The target is the small subunit of exodeoxyribonuclease 7 from Syntrophomonadaceae, possibly a single domain of the protein.

Target sequence: MENINFELALKRLEDIVSLIEKGQLDLDESIKLFEEGMKLSVFCQTELEKADNKIKLLLADEETGELKIISQD

The binder is an antibody Fv, with its heavy chain (HC) and light chain (LC) each numbered sequentially.

Starting design: VH: EVQLVESGGGLVQPGGSLRLSCAASGYTFSDYPIHWVRQAPGKGLEWVGYNNPQVDFSNYNEKFKGRFTISSDKSKNTAYLQMNSLRAEDTAVYYCSRLDRETGFDYWGQGTLVTVSS VL: DIQMTQSPSSLSASVGDRVTITCRASQAIRSFLAWYQQKPGKAPKLLIYSASSLQTGVPSRFSGSGSGTDFTLTISSLQPEDFATYYCQEYNPISSTFGQGTKVEIK

Predicted structure:
């Protein structure tokens, strides 16, 4: 998983939250903003789960069956 | 080398439909929302809407809601503008552009002309 | 809805002139304000982003300033290739609004 995709999604989510906090949007626009924000939150969660599962697969694929967290240095 | 190329413009009768394509290359397509902007002859720029390919979410200028649909296909690095129930006032050059959250619409396609007349 | 109003709608100028175009937002915006140049038959070209940042490859005679509701594009010494229409734009994450344009013509 590329950190760039996750970071860009988080930044867009932050921008969306900032627009909602300013209170300058009408209700319909605020709802649309919230809808995309929820989708971005799900995307971010899914990308974290993909990265975690990839690490687990790499560790479980070893011949000894030994589990290691490669990215924990 | 970011490139955006629109296609699919042409002559169509009032009430007709047309689908425009915006083919993207030279960057990671899903990282940037694709916006559609139109310009009627002799007029200014008018925002139509966008699709965020990362989450397949679209939003529109309220003026076009119900008639226009914006979508994308990540496997083809292409965004689409489906226009239905076309009217003479929809005659314009249609541009696509990507949104960079810091620099705005930094790259534009060359535009594709849609002419709605009988 | 935010409206973006440009002033003037058009102007005539000579090569070497200093040109100033203003853009006013109907309510305060963050500094995500861009300026574009458009020549007949061509797509808009980004000049300035974040109100005052010069896009790569754009000559330094172009500059932008302002914040809140009032923004300015300045061309310090007009060149023959600068005769074009200029647009300001507010770019937020889910929508965009353009000014109506300012046409810069040869005097």

The site is largely helical, spanning Leu8 to Lys22 and Asp28 to Phe43, with adjoining loop residues. Charged side chains such as Arg12, Asp15 and Glu36 lie among hydrophobic ones such as Leu8, Leu33 and Phe43. All structures and binding outcomes here come from computation, and none has been measured. Each round edits the parent, the best design so far, and is compared with it.

## Round 1: HC Y50T

Y50T replaces Tyr50 in CDR-H2, which hydrogen-bonds to target Arg12 and Glu36 and packs against the latter. Owing to this edit, the predicted complex weakens. No reliable pose emerges. Threonine keeps a hydroxyl but is probably too short to reach either partner.

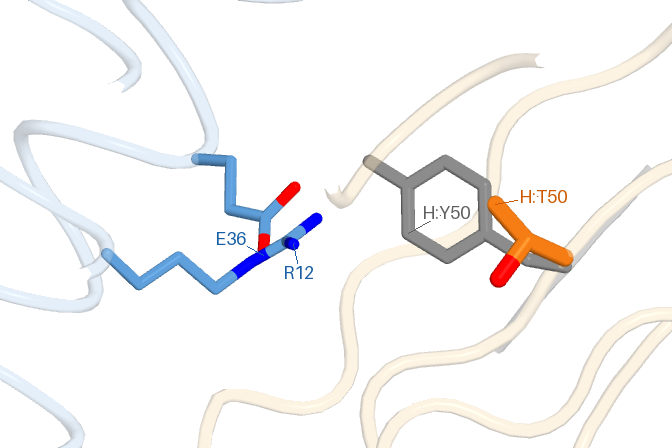
HC Y50T is overlaid on the parent's pose near Arg12 and Glu36, with the old side chain gray, the new one orange and target residues blue. The close-ups each come from a single predicted structure, whose polar contacts are dashed; the discussion ignores those that don't recur across predictions.

## Round 2: HC Y50R

Y50R puts a long, positive side chain in place of the same link to target Arg12 and Glu36. Modelled binding worsens, and the pose is uncertain. Arginine could pair with Glu36, but would plausibly be repelled by Arg12.

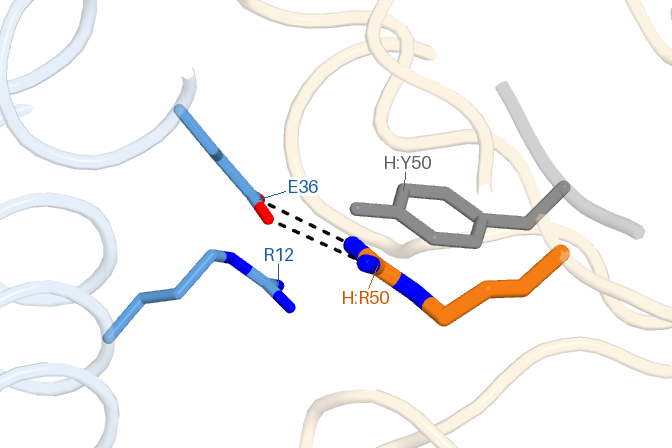
HC Y50R is shown with target Arg12 and Glu36.

## Round 3: HC R101S

R101S shortens Arg101 in CDR-H3, which packs against target Lys11 and forms a salt bridge with Asp15. For this variant, predicted affinity falls. The model cannot place it with confidence. Serine lacks both the charge and the reach that those contacts appear to need.

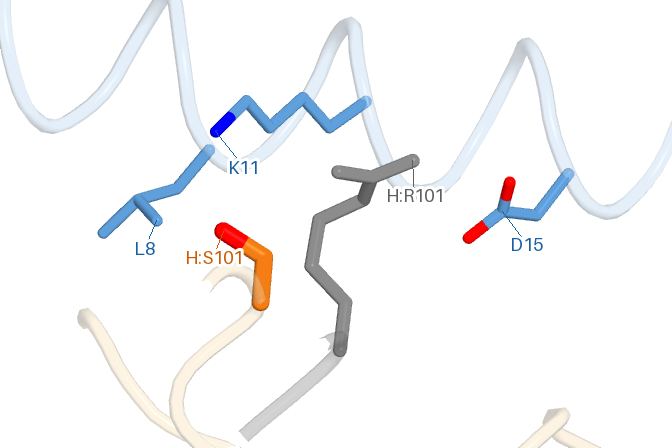
HC R101S is shown with target Leu8, Lys11 and Asp15.

## Round 4: HC R101L + LC P93T

R101L replaces the arginine that engages target Lys11 and Asp15. P93T replaces a CDR-L3 proline that packs on target Asp15 and Leu19 and hydrogen-bonds to Arg12 through its backbone. With both edits, the computed complex weakens and has no dependable pose. Leucine cannot form the salt bridge and threonine may loosen the loop, but their effects cannot be separated.

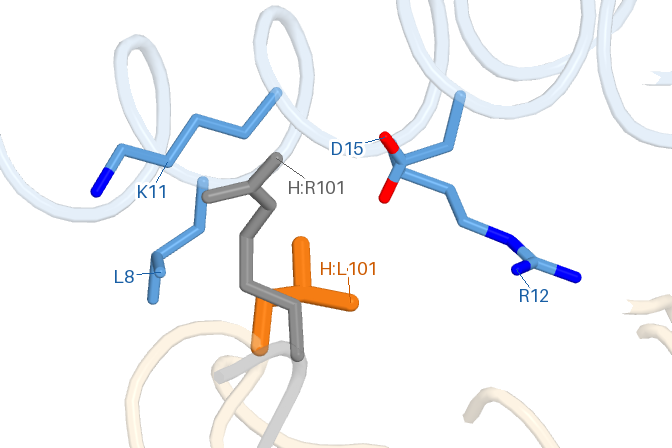
HC R101L is shown with target Leu8, Lys11, Arg12 and Asp15.

## Round 5: HC Q54L + LC N92D

In CDR-H2, Gln54 hydrogen-bonds to the backbone of target Asn5 and packs on Phe43, while in CDR-L3, Asn92 rests against target Leu19. Q54L + N92D improves predicted binding, and the variant becomes the parent.

HC Leu54 gives up the hydrogen bond and packs against Asn5, Ala9 and Phe43, while LC Asp92 keeps the Leu19 contact. Leucine plausibly suits this largely nonpolar patch, although neither edit is tested alone.

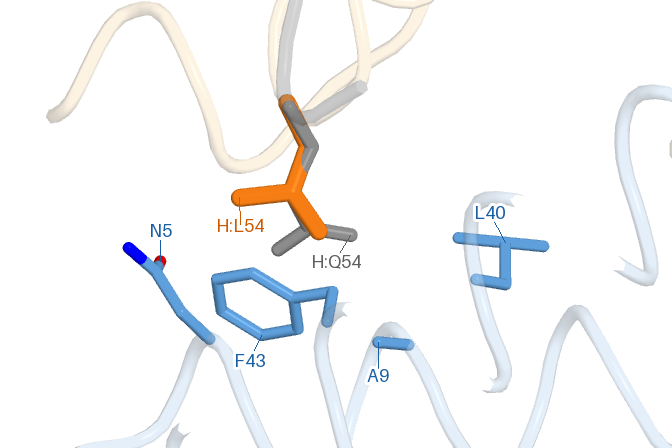
HC Q54L is shown with target Asn5, Ala9, Leu40 and Phe43.

## Round 6: HC N59Y

N59Y enlarges Asn59 in CDR-H2, which packs on target Lys32. Predicted affinity rises relative to the parent, and the edit is carried forward.

Tyr59 still packs on Lys32, while LC Asp92 loses its contact with target Leu19. The contacts alone do not explain the gain, though a ring may cover the lysine's aliphatic stem better than a small amide does.

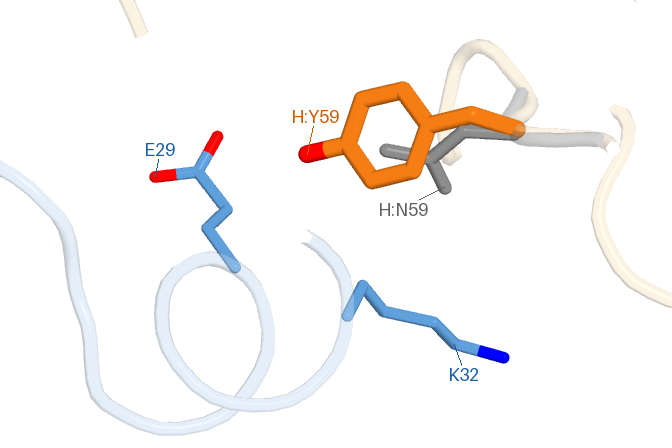
HC N59Y is shown with target Glu29 and Lys32.

## Round 7: HC Y50F

Y50F removes only the hydroxyl from the tyrosine that hydrogen-bonds to target Arg12 and Glu36. Owing to this edit, the modelled complex weakens sharply.

Phe50 makes scant contact with either residue, and LC Arg30 now lies near the like-charged target Lys22. Together with the threonine and arginine results, this suggests that the position needs a hydroxyl held at the length of a tyrosine ring.

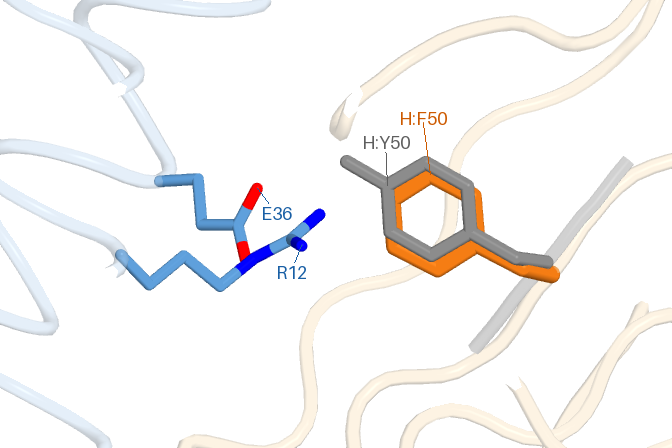
HC Y50F is shown with target Arg12 and Glu36.

## Round 8: HC F57Y

F57Y adds a hydroxyl to Phe57 in CDR-H2, which lies against target Lys32, Glu35 and Glu36. Computed binding worsens.

Tyr57 keeps that packing, reaches Lys39, and hydrogen-bonds to Glu35 and the Lys32 backbone. However, HC Asp56 loses a backbone hydrogen bond to Lys39, and LC Arg30 approaches target Lys22. These costs may outweigh the new bonds.

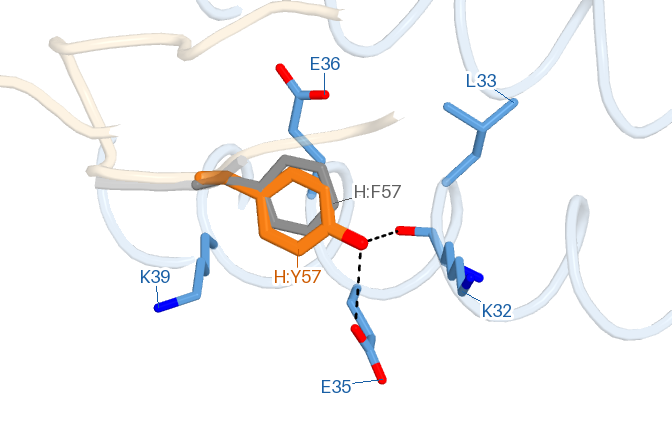
HC F57Y is shown with target Lys32, Leu33, Glu35, Glu36 and Lys39.

## Round 9: HC L99V + HC R101Y

Both edits fall in CDR-H3, where Leu99 only grazes target Arg12 and Arg101 engages target Lys11 and Asp15. For the L99V + R101Y variant, predicted affinity falls steeply, and no credible pose is found. Loss of the salt bridge would fit every Arg101 replacement, but valine may also contribute.

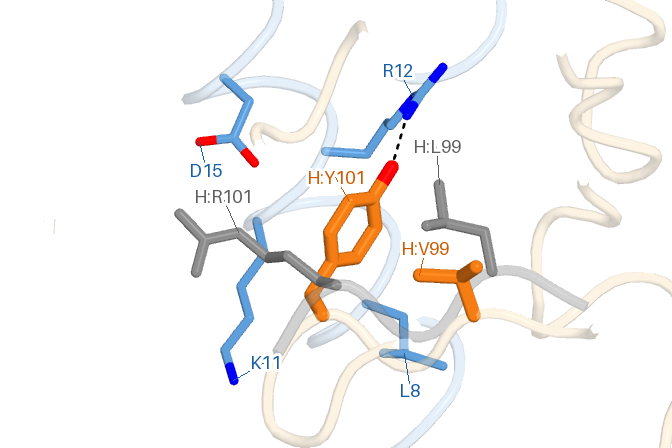
HC L99V + R101Y is shown with target Leu8, Lys11, Arg12 and Asp15.

## Round 10: HC L54F

L54F enlarges the leucine that packs on target Asn5, Ala9 and Phe43. With this edit, the predicted complex becomes much weaker. Phe54 touches the same residues, so the contacts leave the loss unexplained. A rigid ring may fit the space less well than leucine.

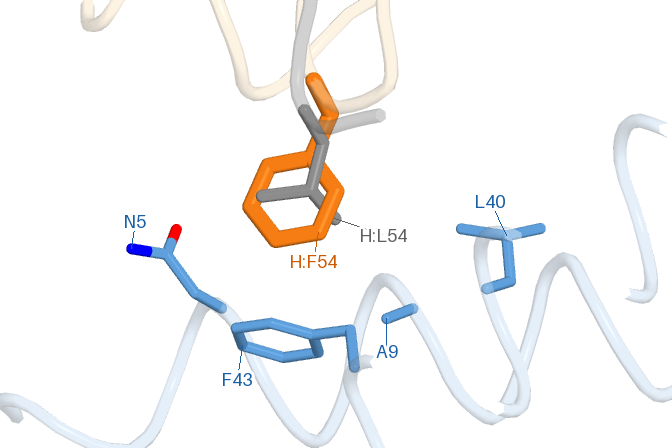
HC L54F is shown with target Asn5, Ala9, Leu40 and Phe43.

## Round 11: HC D31N + HC F57L

D31N neutralizes Asp31 in CDR-H1, which packs on target Leu8. F57L removes the ring lying across target Lys32, Glu35 and Glu36. Modelled binding worsens markedly, leaving the pose unresolved. Leucine may cover the helix less well, although this pair cannot show which edit is responsible.

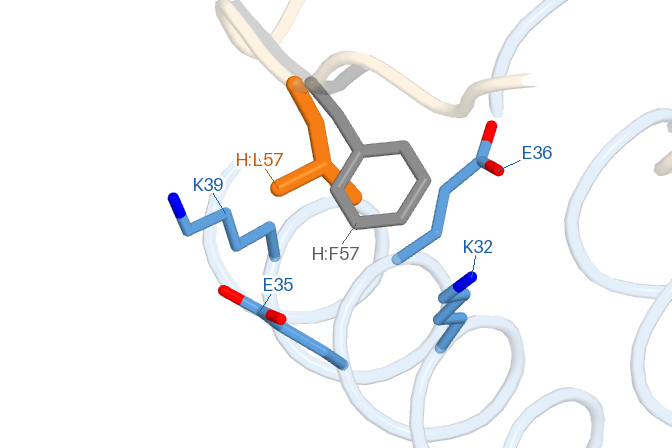
HC F57L is shown with target Lys32, Glu35, Glu36 and Lys39.

## Round 12: HC D31I + HC F57R

D31I places a branched hydrophobic residue at the contact with target Leu8, and F57R places a positive one at the contact with Lys32, Glu35 and Glu36. Predicted affinity drops far below the parent's, with no trustworthy pose. Losing the ring is again a possible cause, though isoleucine may also fit poorly.

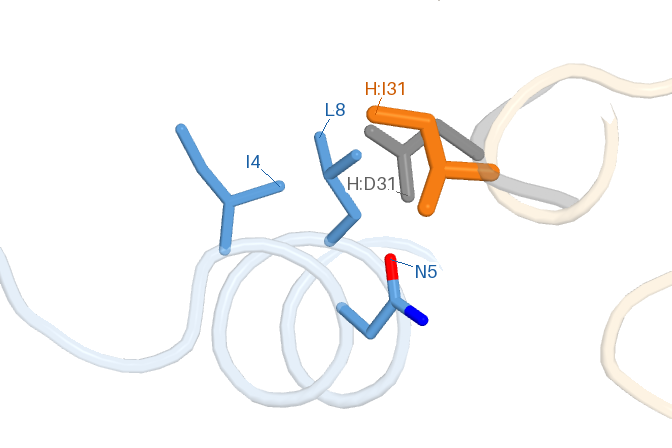
HC D31I is overlaid on the parent's pose near target Ile4, Asn5 and Leu8.

## Round 13: HC T28A + HC D31N

In CDR-H1, Thr28 has no consistent target contact and Asp31 packs on target Leu8. Owing to T28A + D31N, the computed complex strengthens, and this variant becomes the parent.

Asn31 hydrogen-bonds to the backbone of target Asn3 and Asn5 and packs on Ile4, Asn5 and Leu8. HC Leu54 also reaches Ile4, while Ala28 only brushes Glu2 and Asn3. Unlike aspartate, asparagine can donate hydrogen bonds, which may suit this exposed backbone, but neither edit is isolated. Its tolerance here points toward F57L as the problem in round 11.

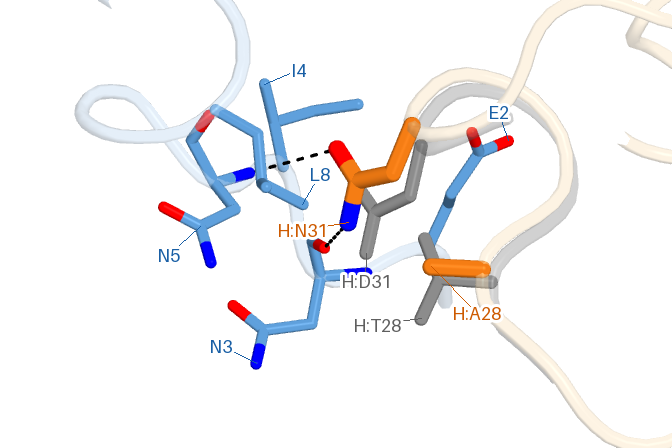
HC T28A + D31N is shown with target Glu2, Asn3, Ile4, Asn5 and Leu8.

## Round 14: HC N31F + HC V55I

N31F replaces the amide bonded to the backbone of target Asn3 and Asn5. V55I enlarges a CDR-H2 valine that packs on target Lys39 and Leu40. Predicted binding worsens greatly, and the model settles on no clear pose. Phenylalanine cannot make those hydrogen bonds and isoleucine may crowd the helix, so either could be responsible.

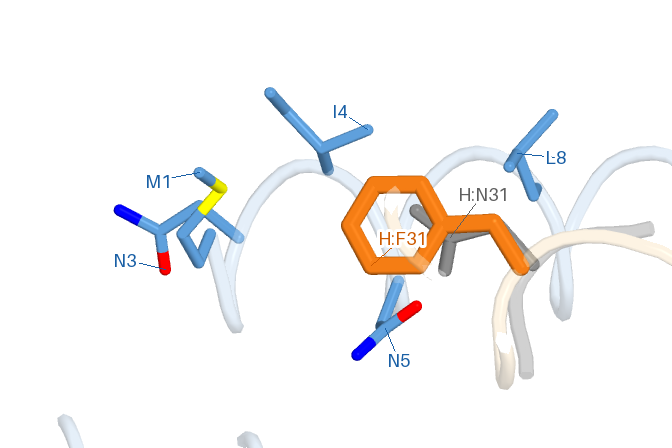
HC N31F is shown with target Met1, Asn3, Ile4, Asn5 and Leu8.

## Round 15: HC Y59E

Y59E puts an acid in place of the ring that now packs on target Lys32 and Leu33. For this variant, predicted affinity falls sharply.

Glu59 packs on Lys32 without forming a salt bridge and loses Leu33. HC Leu54 gains contact with target Asn5, but HC Asn31 loses its hydrogen bonds and its packing on Ile4. Position 59 appears to benefit more from a broad packing surface than from a charge opposite to the lysine's.

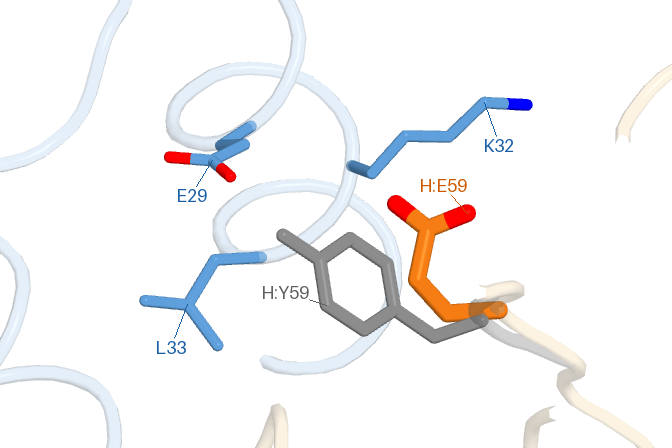
HC Y59E is shown with target Glu29, Lys32 and Leu33.

## The final design and the target's preferences

The best design is the round 13 variant, carrying HC T28A + D31N + Q54L + N59Y and LC N92D. Its predicted binding is far better than that of the starting design, and its interface is modelled with moderate confidence.

Final design: VH: EVQLVESGGGLVQPGGSLRLSCAASGYAFSNYPIHWVRQAPGKGLEWVGYNNPLVDFSYYNEKFKGRFTISSDKSKNTAYLQMNSLRAEDTAVYYCSRLDRETGFDYWGQGTLVTVSS VL: DIQMTQSPSSLSASVGDRVTITCRASQAIRSFLAWYQQKPGKAPKLLIYSASSLQTGVPSRFSGSGSGTDFTLTISSLQPEDFATYYCQEYDPISSTFGQGTKVEIK

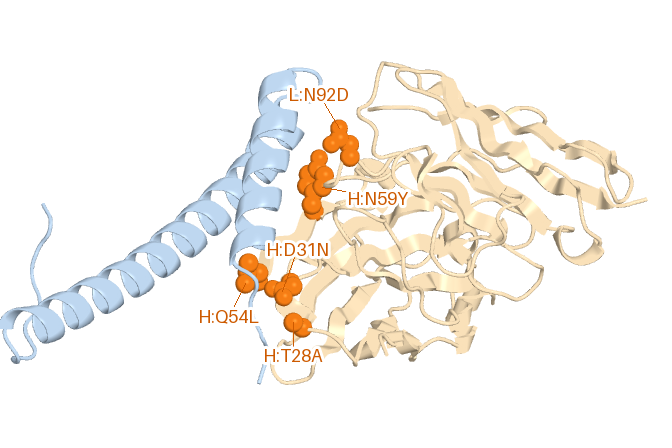
The final complex is shown with the target pale blue, the binder pale orange and side chains that differ from the start as orange spheres.

The predictions favor keeping HC Tyr50 to link target Arg12 and Glu36, and HC Arg101 to pair with Asp15. They favor aromatic packing along the helix bearing Lys32, with phenylalanine at HC 57 and tyrosine at HC 59. On the evidence of paired edits, they also favor leucine at HC 54 against Ile4, Ala9 and Phe43, and asparagine at HC 31 against the N-terminal backbone. HC Val55 and LC Pro93 and Ile94 add nonpolar packing, though none is tested alone.

The predictions disfavor losing the hydroxyl at HC 50 or the charge at HC 101, and placing phenylalanine at HC 54 or glutamate at HC 59. Extra hydrogen bonds, as with tyrosine at HC 57, need not improve modelled binding when contacts elsewhere suffer.